# Designing a nanobody against MazF

How can a binder engage a surface where positive charges, polar groups and oily side chains lie side by side? That is the problem at this site on MazF, a toxin-family protein from Euryarchaeota. All structures and binding outcomes here are predicted, not measured.

Target sequence: MIIEQRDIVLIHFPFTDLSRTKKRPVLVVSSDEFNRLSEDVIVVQITSNLRSGFEEYNVRISNDDLEICYGKPIIPSIVKPYIIFSLDKGLIIKKIGKLNEDKFREVLEKLKEVIFPQ

Starting nanobody: QVQLVESVGGLVQPGDSLRLSCAASGPTSRIYATAWFRQVPGKEREFVSHINRDGTTDYADSVEGRFTISRDSAKRTVYLQMNTLAPEDTAAYYCAATLDDVIQTWDQEYWDSWGQGTLVTVSS

This is the structural model for those sequences.
């Protein structure tokens, strides 16, 4: 499975409690150049809980923001650029879709705001 | 392990209303979302509605405006109020729950727990 920047993917996300397998949607933010060289991708969390986290840093997405949608549409959701981690490609279950360039730029701008003083 | 039990469905006339309930037991505080699906024999289960932890709801186009999903957290029960029923609403109705965040609610693969289903028949 080839994973590209702006892909939205479903992943296995391990937990330590008694919960069963945890599946989470994430957005790939790492560049395609990095993705080709590494066994990992860099991702940010997606959630359908619109009130989660820090509103001022959340990016709202909907199915209209997908350049590509594999299978069923997504519901209104948020990207949390401040929840960022490295993910082994082997933990990717499937592609959900690909975020369009305009909305992805918005995600990168929020990520910049989280990391750099303004 | 979350367990789900649907209320008894029924036989109704076109234009009637019916309310289904889905009672949850087990570690219900871990439920992230609860949904209703329905299945006509010979077809795949189709999404009807969901409600997530924060109260956000979503509906299939075919039921929007007629059906309402709601939750009574004290009773650990989710309801589906079905108004203006039509013969095309005849199906087995299933309650489902997930412990995980789902952004493709229409896809039955993401739902971890399922009830046994209850038959709703709208006479033609």
């Amino acid at each position: 499975m080839i994973i590209e920047q702006r892909d939205i993917v479903l992943i296995h996300f391990p937990f330590t409690d008694l919960s069963r397998t945890k599946k989470r949607p994430v957005l790939v933010v790492s560049s395609d150049e990095f993705n080709r060289l590494s066994e990992d991708v860099i991702v940010v969390q997606i959630t359908s809980n619109l009130r989660s986290g820090f509103e001022e840093y959340n990016v709202r997405i909907s199915n209209d923001d997908l350049e590509i949608c594999y299978g069923k549409p997504i519901i209104p959701s948020i990207v949390k650029p401040y929840i960022i981690f490295s993910l082994d490609k082997g933990l990717i279950i499937k592609k959900i879709g690909k975020l369009n360039e305009d909305k992805f730029r918005e995600v990168l701008e929020k990520l910049k705001e989280v990391i750099f003083p303004q | 392990q979350v367990q789900l039990v649907e209320s008894v469905g029924g036989l109704v006339q076109p234009g009637d209303s019916l309310r289904l309930s889905c009672a949850a037991s087990g570690p219900t505080s871990r439920i992230y979302a609860t949904a209703w699906f329905r299945q006509v024999p010979g077809k795949e289960r189709e999404f009807v509605s969901h409600i997530n932890r924060d109260g956000t709801t979503d509906y299939a186009d075919s039921v929007e405006g007629r059906f309402t999903i709601s939750r009574d957290s004290a009773k650990r029960t989710v309801y589906l109020q079905m108004n203006t029923l039509a013969p095309e609403d005849t199906a087995a109705y299933y309650c489902a729950a997930t412990l995980d965040d789902v952004i493709q609610t229409w896809d039955q693969e993401y739902w971890d727990s399922w009830g046994q289903g209850t038959l709703v028949t709208v006479s033609s």

Numbering is sequential along each chain, not an antibody scheme. Replacements are in the nanobody's binding loops, CDR1 to CDR3. Each mutant is compared with the working design, the best so far.

1. What happens on changing serine 29 to threonine and isoleucine 103 to valine? Result: Computed binding goes down, and the mutant cannot be placed reliably. Binder Ser29 has no steady contact, whereas Ile103 in CDR3 nestles among target Pro25, Ile46, Ile74 and Ile96. Valine may underfill this hydrophobic pocket, though neither replacement is tested alone.

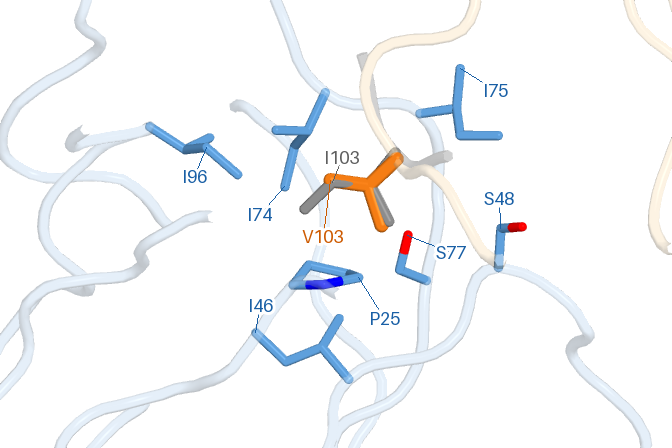
Isoleucine 103 (old, gray) to valine (new, orange), with target Pro25, Ile46 and Ile74 (blue). These views use one predicted model apiece and draw its polar contacts as dashes; the text follows the consensus of the predictions, so the two can differ.

2. What about isoleucine 103 to phenylalanine? Result: This is predicted to weaken binding greatly. No dependable pose emerges, so it is only an inference that the rigid ring suits the pocket less well than isoleucine.

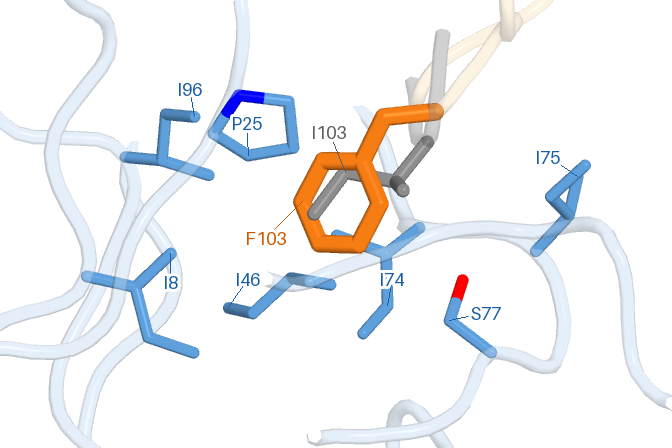
Isoleucine 103 to phenylalanine, with target Pro25, Ile46 and Ile96.

3. How do arginine 30 to asparagine and histidine 50 to tyrosine fare? Result: Computed binding hardly moves. Binder Asn30 gives up only marginal contacts, while Tyr50 hydrogen-bonds to target Ser48 and rests against Ile75. Hydrogen bonds to target Thr47 and Leu50 disappear, perhaps cancelling the gain.

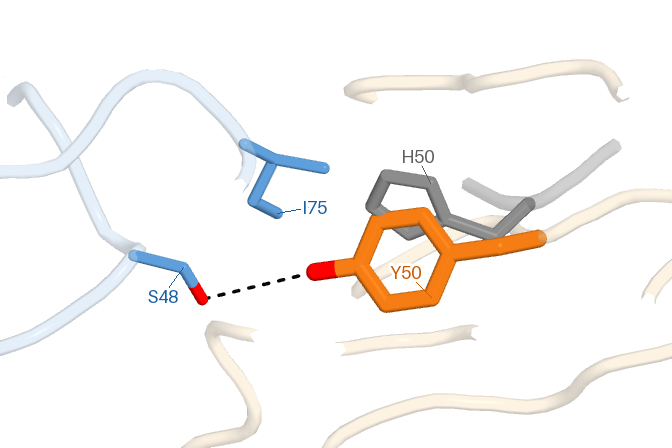
Histidine 50 to tyrosine, with target Ser48 and Ile75.

4. What does valine 102 to aspartate do? Result: The calculation disfavors it. Binder Val102 hydrogen-bonds through its backbone to target Ser48; the mutant has no trustworthy pose. Bringing a charge so near the pocket may be costly.

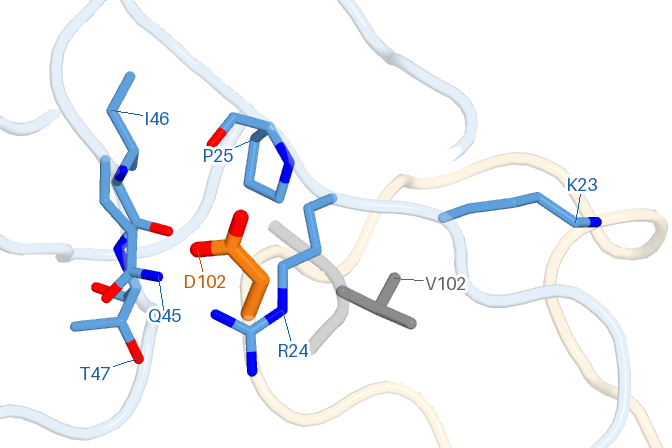
Valine 102 to aspartate, overlaid on the earlier pose, with target Arg24, Pro25 and Ile46.

5. And tryptophan 106 to valine? Result: Predicted binding is about the same. Either CDR3 side chain lies against target Lys72, suggesting that the large ring adds little.

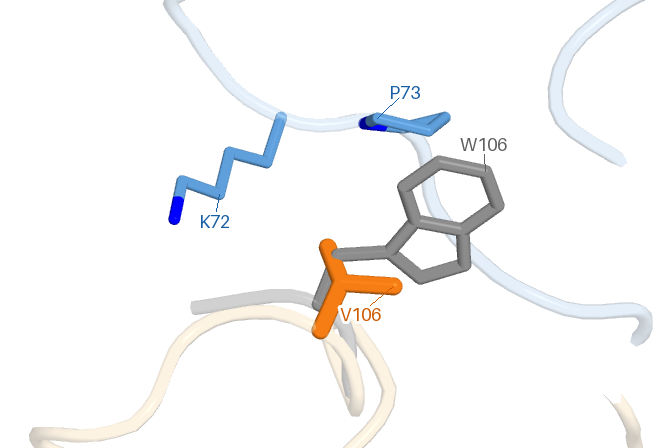
Tryptophan 106 to valine, with target Lys72 and Pro73.

6. What follows from isoleucine 103 to methionine with threonine 105 to valine? Result: The calculation has no clear preference. Flexible, nonpolar Met103 keeps the binder's hold on target Pro25, Ile46 and Ile74 but leaves Ser48 and Ile96. Binder Val105 meets target Ile75, as threonine does.

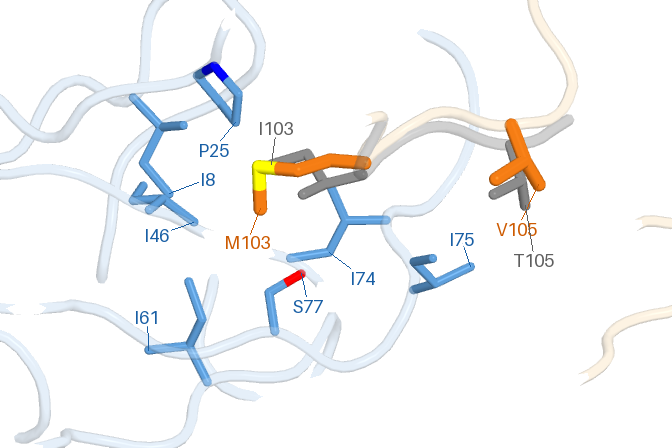
Isoleucine 103 to methionine and threonine 105 to valine, with target Pro25, Ile46 and Ile75.

7. How about aspartate 58 to tyrosine with isoleucine 103 to leucine? Result: Computed binding goes up, and this becomes the working design. In CDR2, Asp58 only grazes target Ile75, whereas tyrosine lies against nonpolar Ile75 and Pro76. Binder Leu103 retains the pocket and the backbone hydrogen bond to target Ile75, and binder Asn52 gains bonds to target Ser48 and Asn49. Neither replacement can take sole credit.

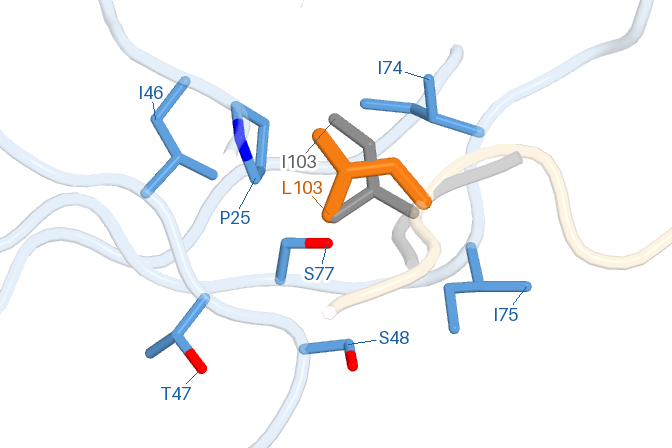
Isoleucine 103 to leucine, with target Pro25, Ile46 and Ile74.

8. What is the effect of aspartate 100 to glutamate? Result: The mutant is expected to be a weaker binder. This CDR3 position still bonds to the backbone of target Lys23 but loses its salt bridge to target Arg20, which also parts from binder Leu99. The longer side chain probably misplaces the charge.

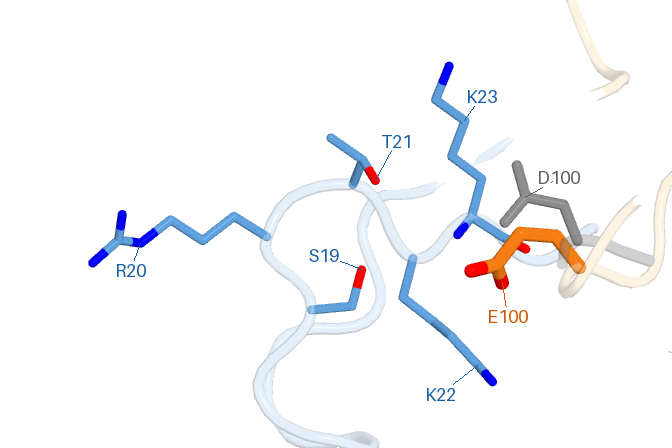
Aspartate 100 to glutamate, with target Arg20, Lys22 and Lys23.

9. What comes of tryptophan 106 to glycine? Result: It is predicted to strengthen binding and is carried forward. Tryptophan touches target Lys72, Pro73 and Ile75, while glycine merely brushes Lys72. Binder Arg30 also loses its salt bridge to target Asp17, so the contacts do not explain the gain.

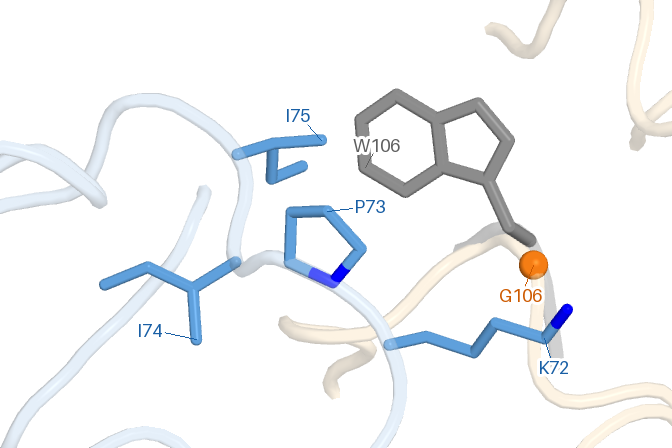
Tryptophan 106 to glycine, with target Lys72, Pro73 and Ile75.

10. How does leucine 103 to phenylalanine fare? Result: Computed binding goes down. The ring reaches further, to target Ile8, Ile61 and Ile96, but binder Tyr32 and Asn52 lose hydrogen bonds to target Asn49 and the Ser48 backbone, respectively. Accommodating it seems to disturb the neighboring polar contacts.

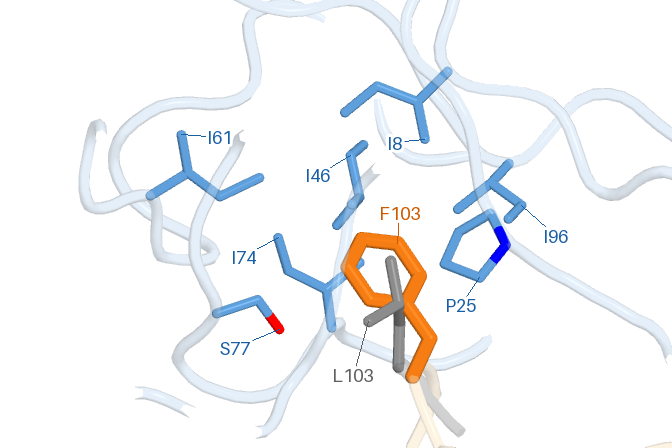
Leucine 103 to phenylalanine, with target Ile8, Ile61 and Ile96.

11. What about arginine 53 to serine with glycine 106 to alanine? Result: The calculation favors the pair, and both are kept. In CDR2, Arg53 sits near target Arg24, a like charge, whereas serine hydrogen-bonds to target Asn49. Binder Ala106 makes little contact, and Arg30 regains its bridge to target Asp17. Relief of repulsion is plausible, though not tested separately.

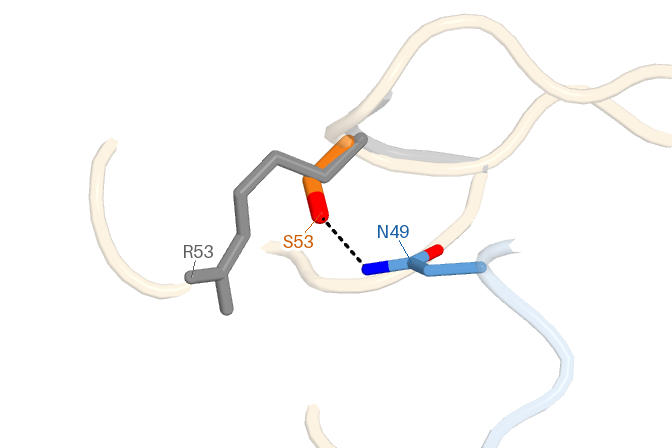
Arginine 53 to serine, with target Asn49.

12. What does threonine 105 to valine do alone? Result: The mutant is expected to be a stronger binder and becomes the working design. Both residues lean on target Ile75, and a methyl probably suits that oily neighbor better than a hydroxyl. In mutant 6, methionine or the different background may have masked this benefit.

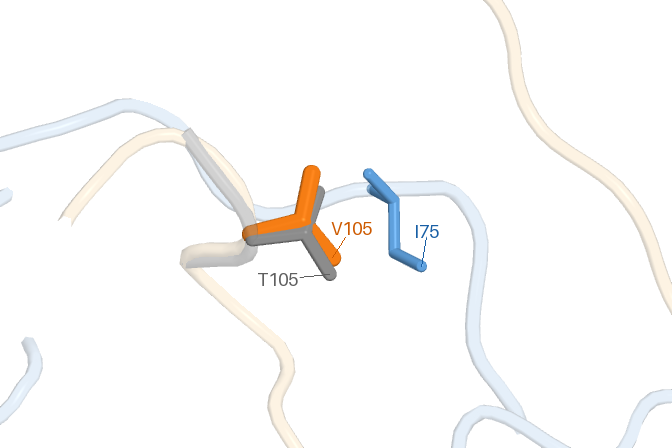
Threonine 105 to valine, with target Ile75.

13. And aspartate 101 to asparagine? Result: Predicted binding stays roughly level. The CDR3 residue trades hydrogen bonds to target Thr47 and Ser48 for bonding to Lys22, while its backbone still pairs with target Lys23. That pairing may matter more than the charge.

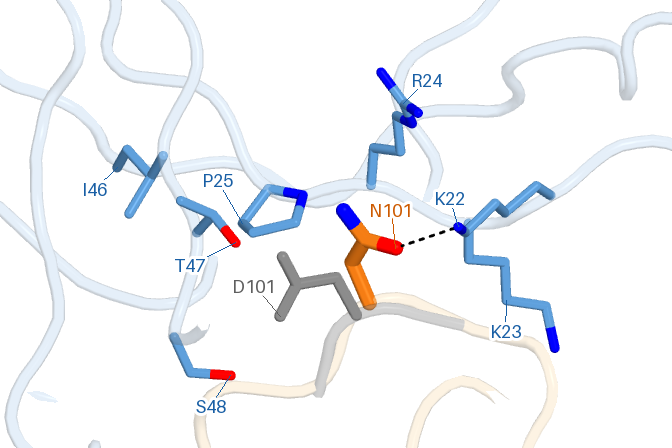
Aspartate 101 to asparagine, with target Lys22, Lys23, Thr47 and Ser48.

14. What follows from asparagine 52 to glycine with aspartate 100 to glycine? Result: Computed binding is little changed. Binder position 52 loses hydrogen bonds to target Ser48 and Asn49, and position 100 loses salt bridges to target Arg20 and Lys23. The contacts leave this tolerance unexplained, and it suggests that glutamate's earlier penalty involves more than a lost bridge.

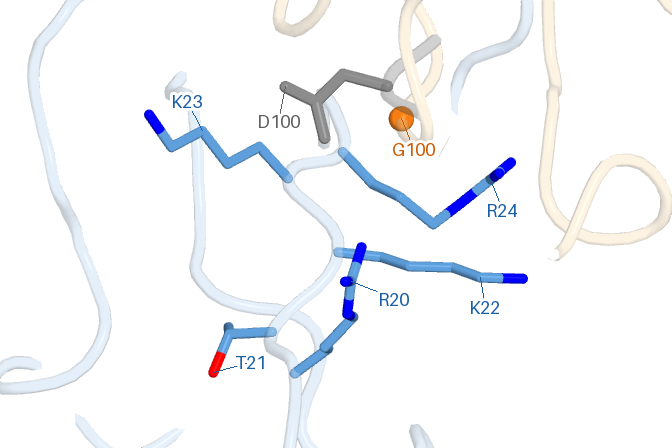
Aspartate 100 to glycine, with target Arg20 and Lys23.

15. What happens with tyrosine 58 to glycine? Result: The calculation rates the two about equally. Contact with target Ile75 and Pro76 vanishes at this position, while binder Arg30 and Val102 gain hydrogen bonds to target Ser19 and Ser48. These may compensate, or the ring may contribute little.

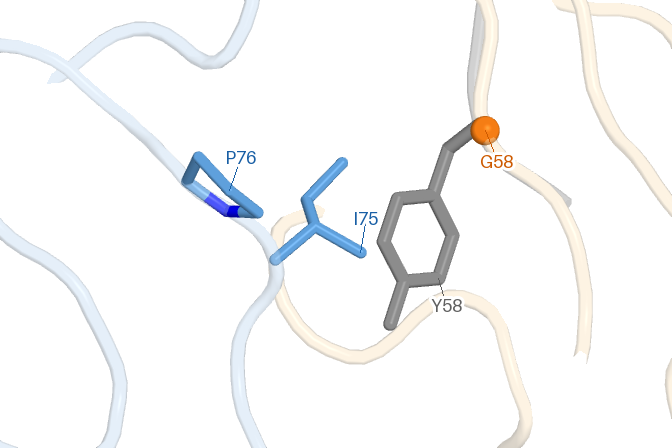
Tyrosine 58 to glycine, with target Ile75 and Pro76.

16. How do threonine 56 to aspartate and glutamine 104 to serine fare? Result: Computed binding goes down sharply. In CDR2, Asp56 gains a salt bridge to target Arg51 but no longer rests against Leu50, and nearby binder residues 52 to 54 lose hydrogen bonds. In CDR3, Ser104 falls short of target Ile96 and the Tyr70 backbone, which glutamine reaches. Either replacement could be responsible.

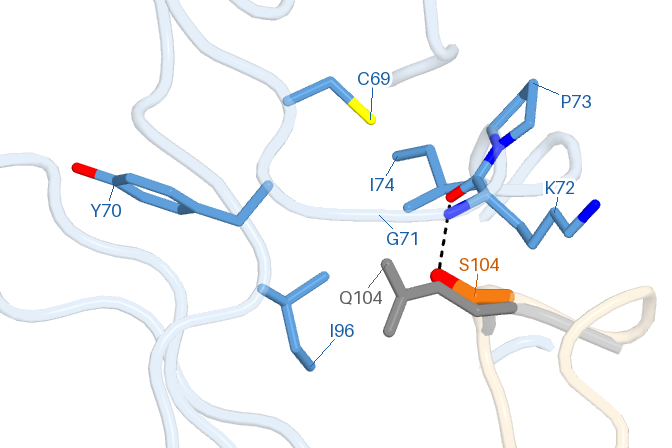
Glutamine 104 to serine, with target Tyr70, Lys72 and Ile96.

The best design overall is mutant 12, carrying Ser53, Tyr58, Leu103, Val105 and Ala106. It is predicted to bind far more strongly than the starting nanobody, with a confidently modelled interface.

Final sequence: QVQLVESVGGLVQPGDSLRLSCAASGPTSRIYATAWFRQVPGKEREFVSHINSDGTTYYADSVEGRFTISRDSAKRTVYLQMNTLAPEDTAAYYCAATLDDVLQVADQEYWDSWGQGTLVTVSS

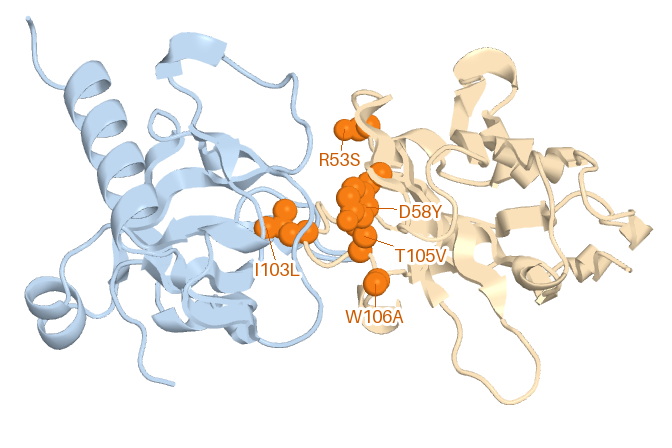
The final complex, with the target pale blue, the binder pale orange and side chains that differ from the start as orange spheres.

What does this target want from a binder? The predictions favor a CDR3 with a nonpolar, non-aromatic side chain such as leucine at 103, filling the pocket formed by target Pro25, Ile46 and Ile74. They also favor valine at binder position 105, against target Ile75, and a small residue at binder position 106.

Around this core, the favored designs keep Gln104 reaching the target backbone and a polar CDR2, with neutral Ser53 and Thr56, along target Ser48 to Arg51. Binder positions 52, 58, 100 and 101 make contacts but tolerate some replacements. The calculations disfavor phenylalanine at 103, aspartate at 102 and glutamate at 100. Paired replacements also suggest caution with valine at 103, arginine at 53, and aspartate at 56 combined with serine at 104.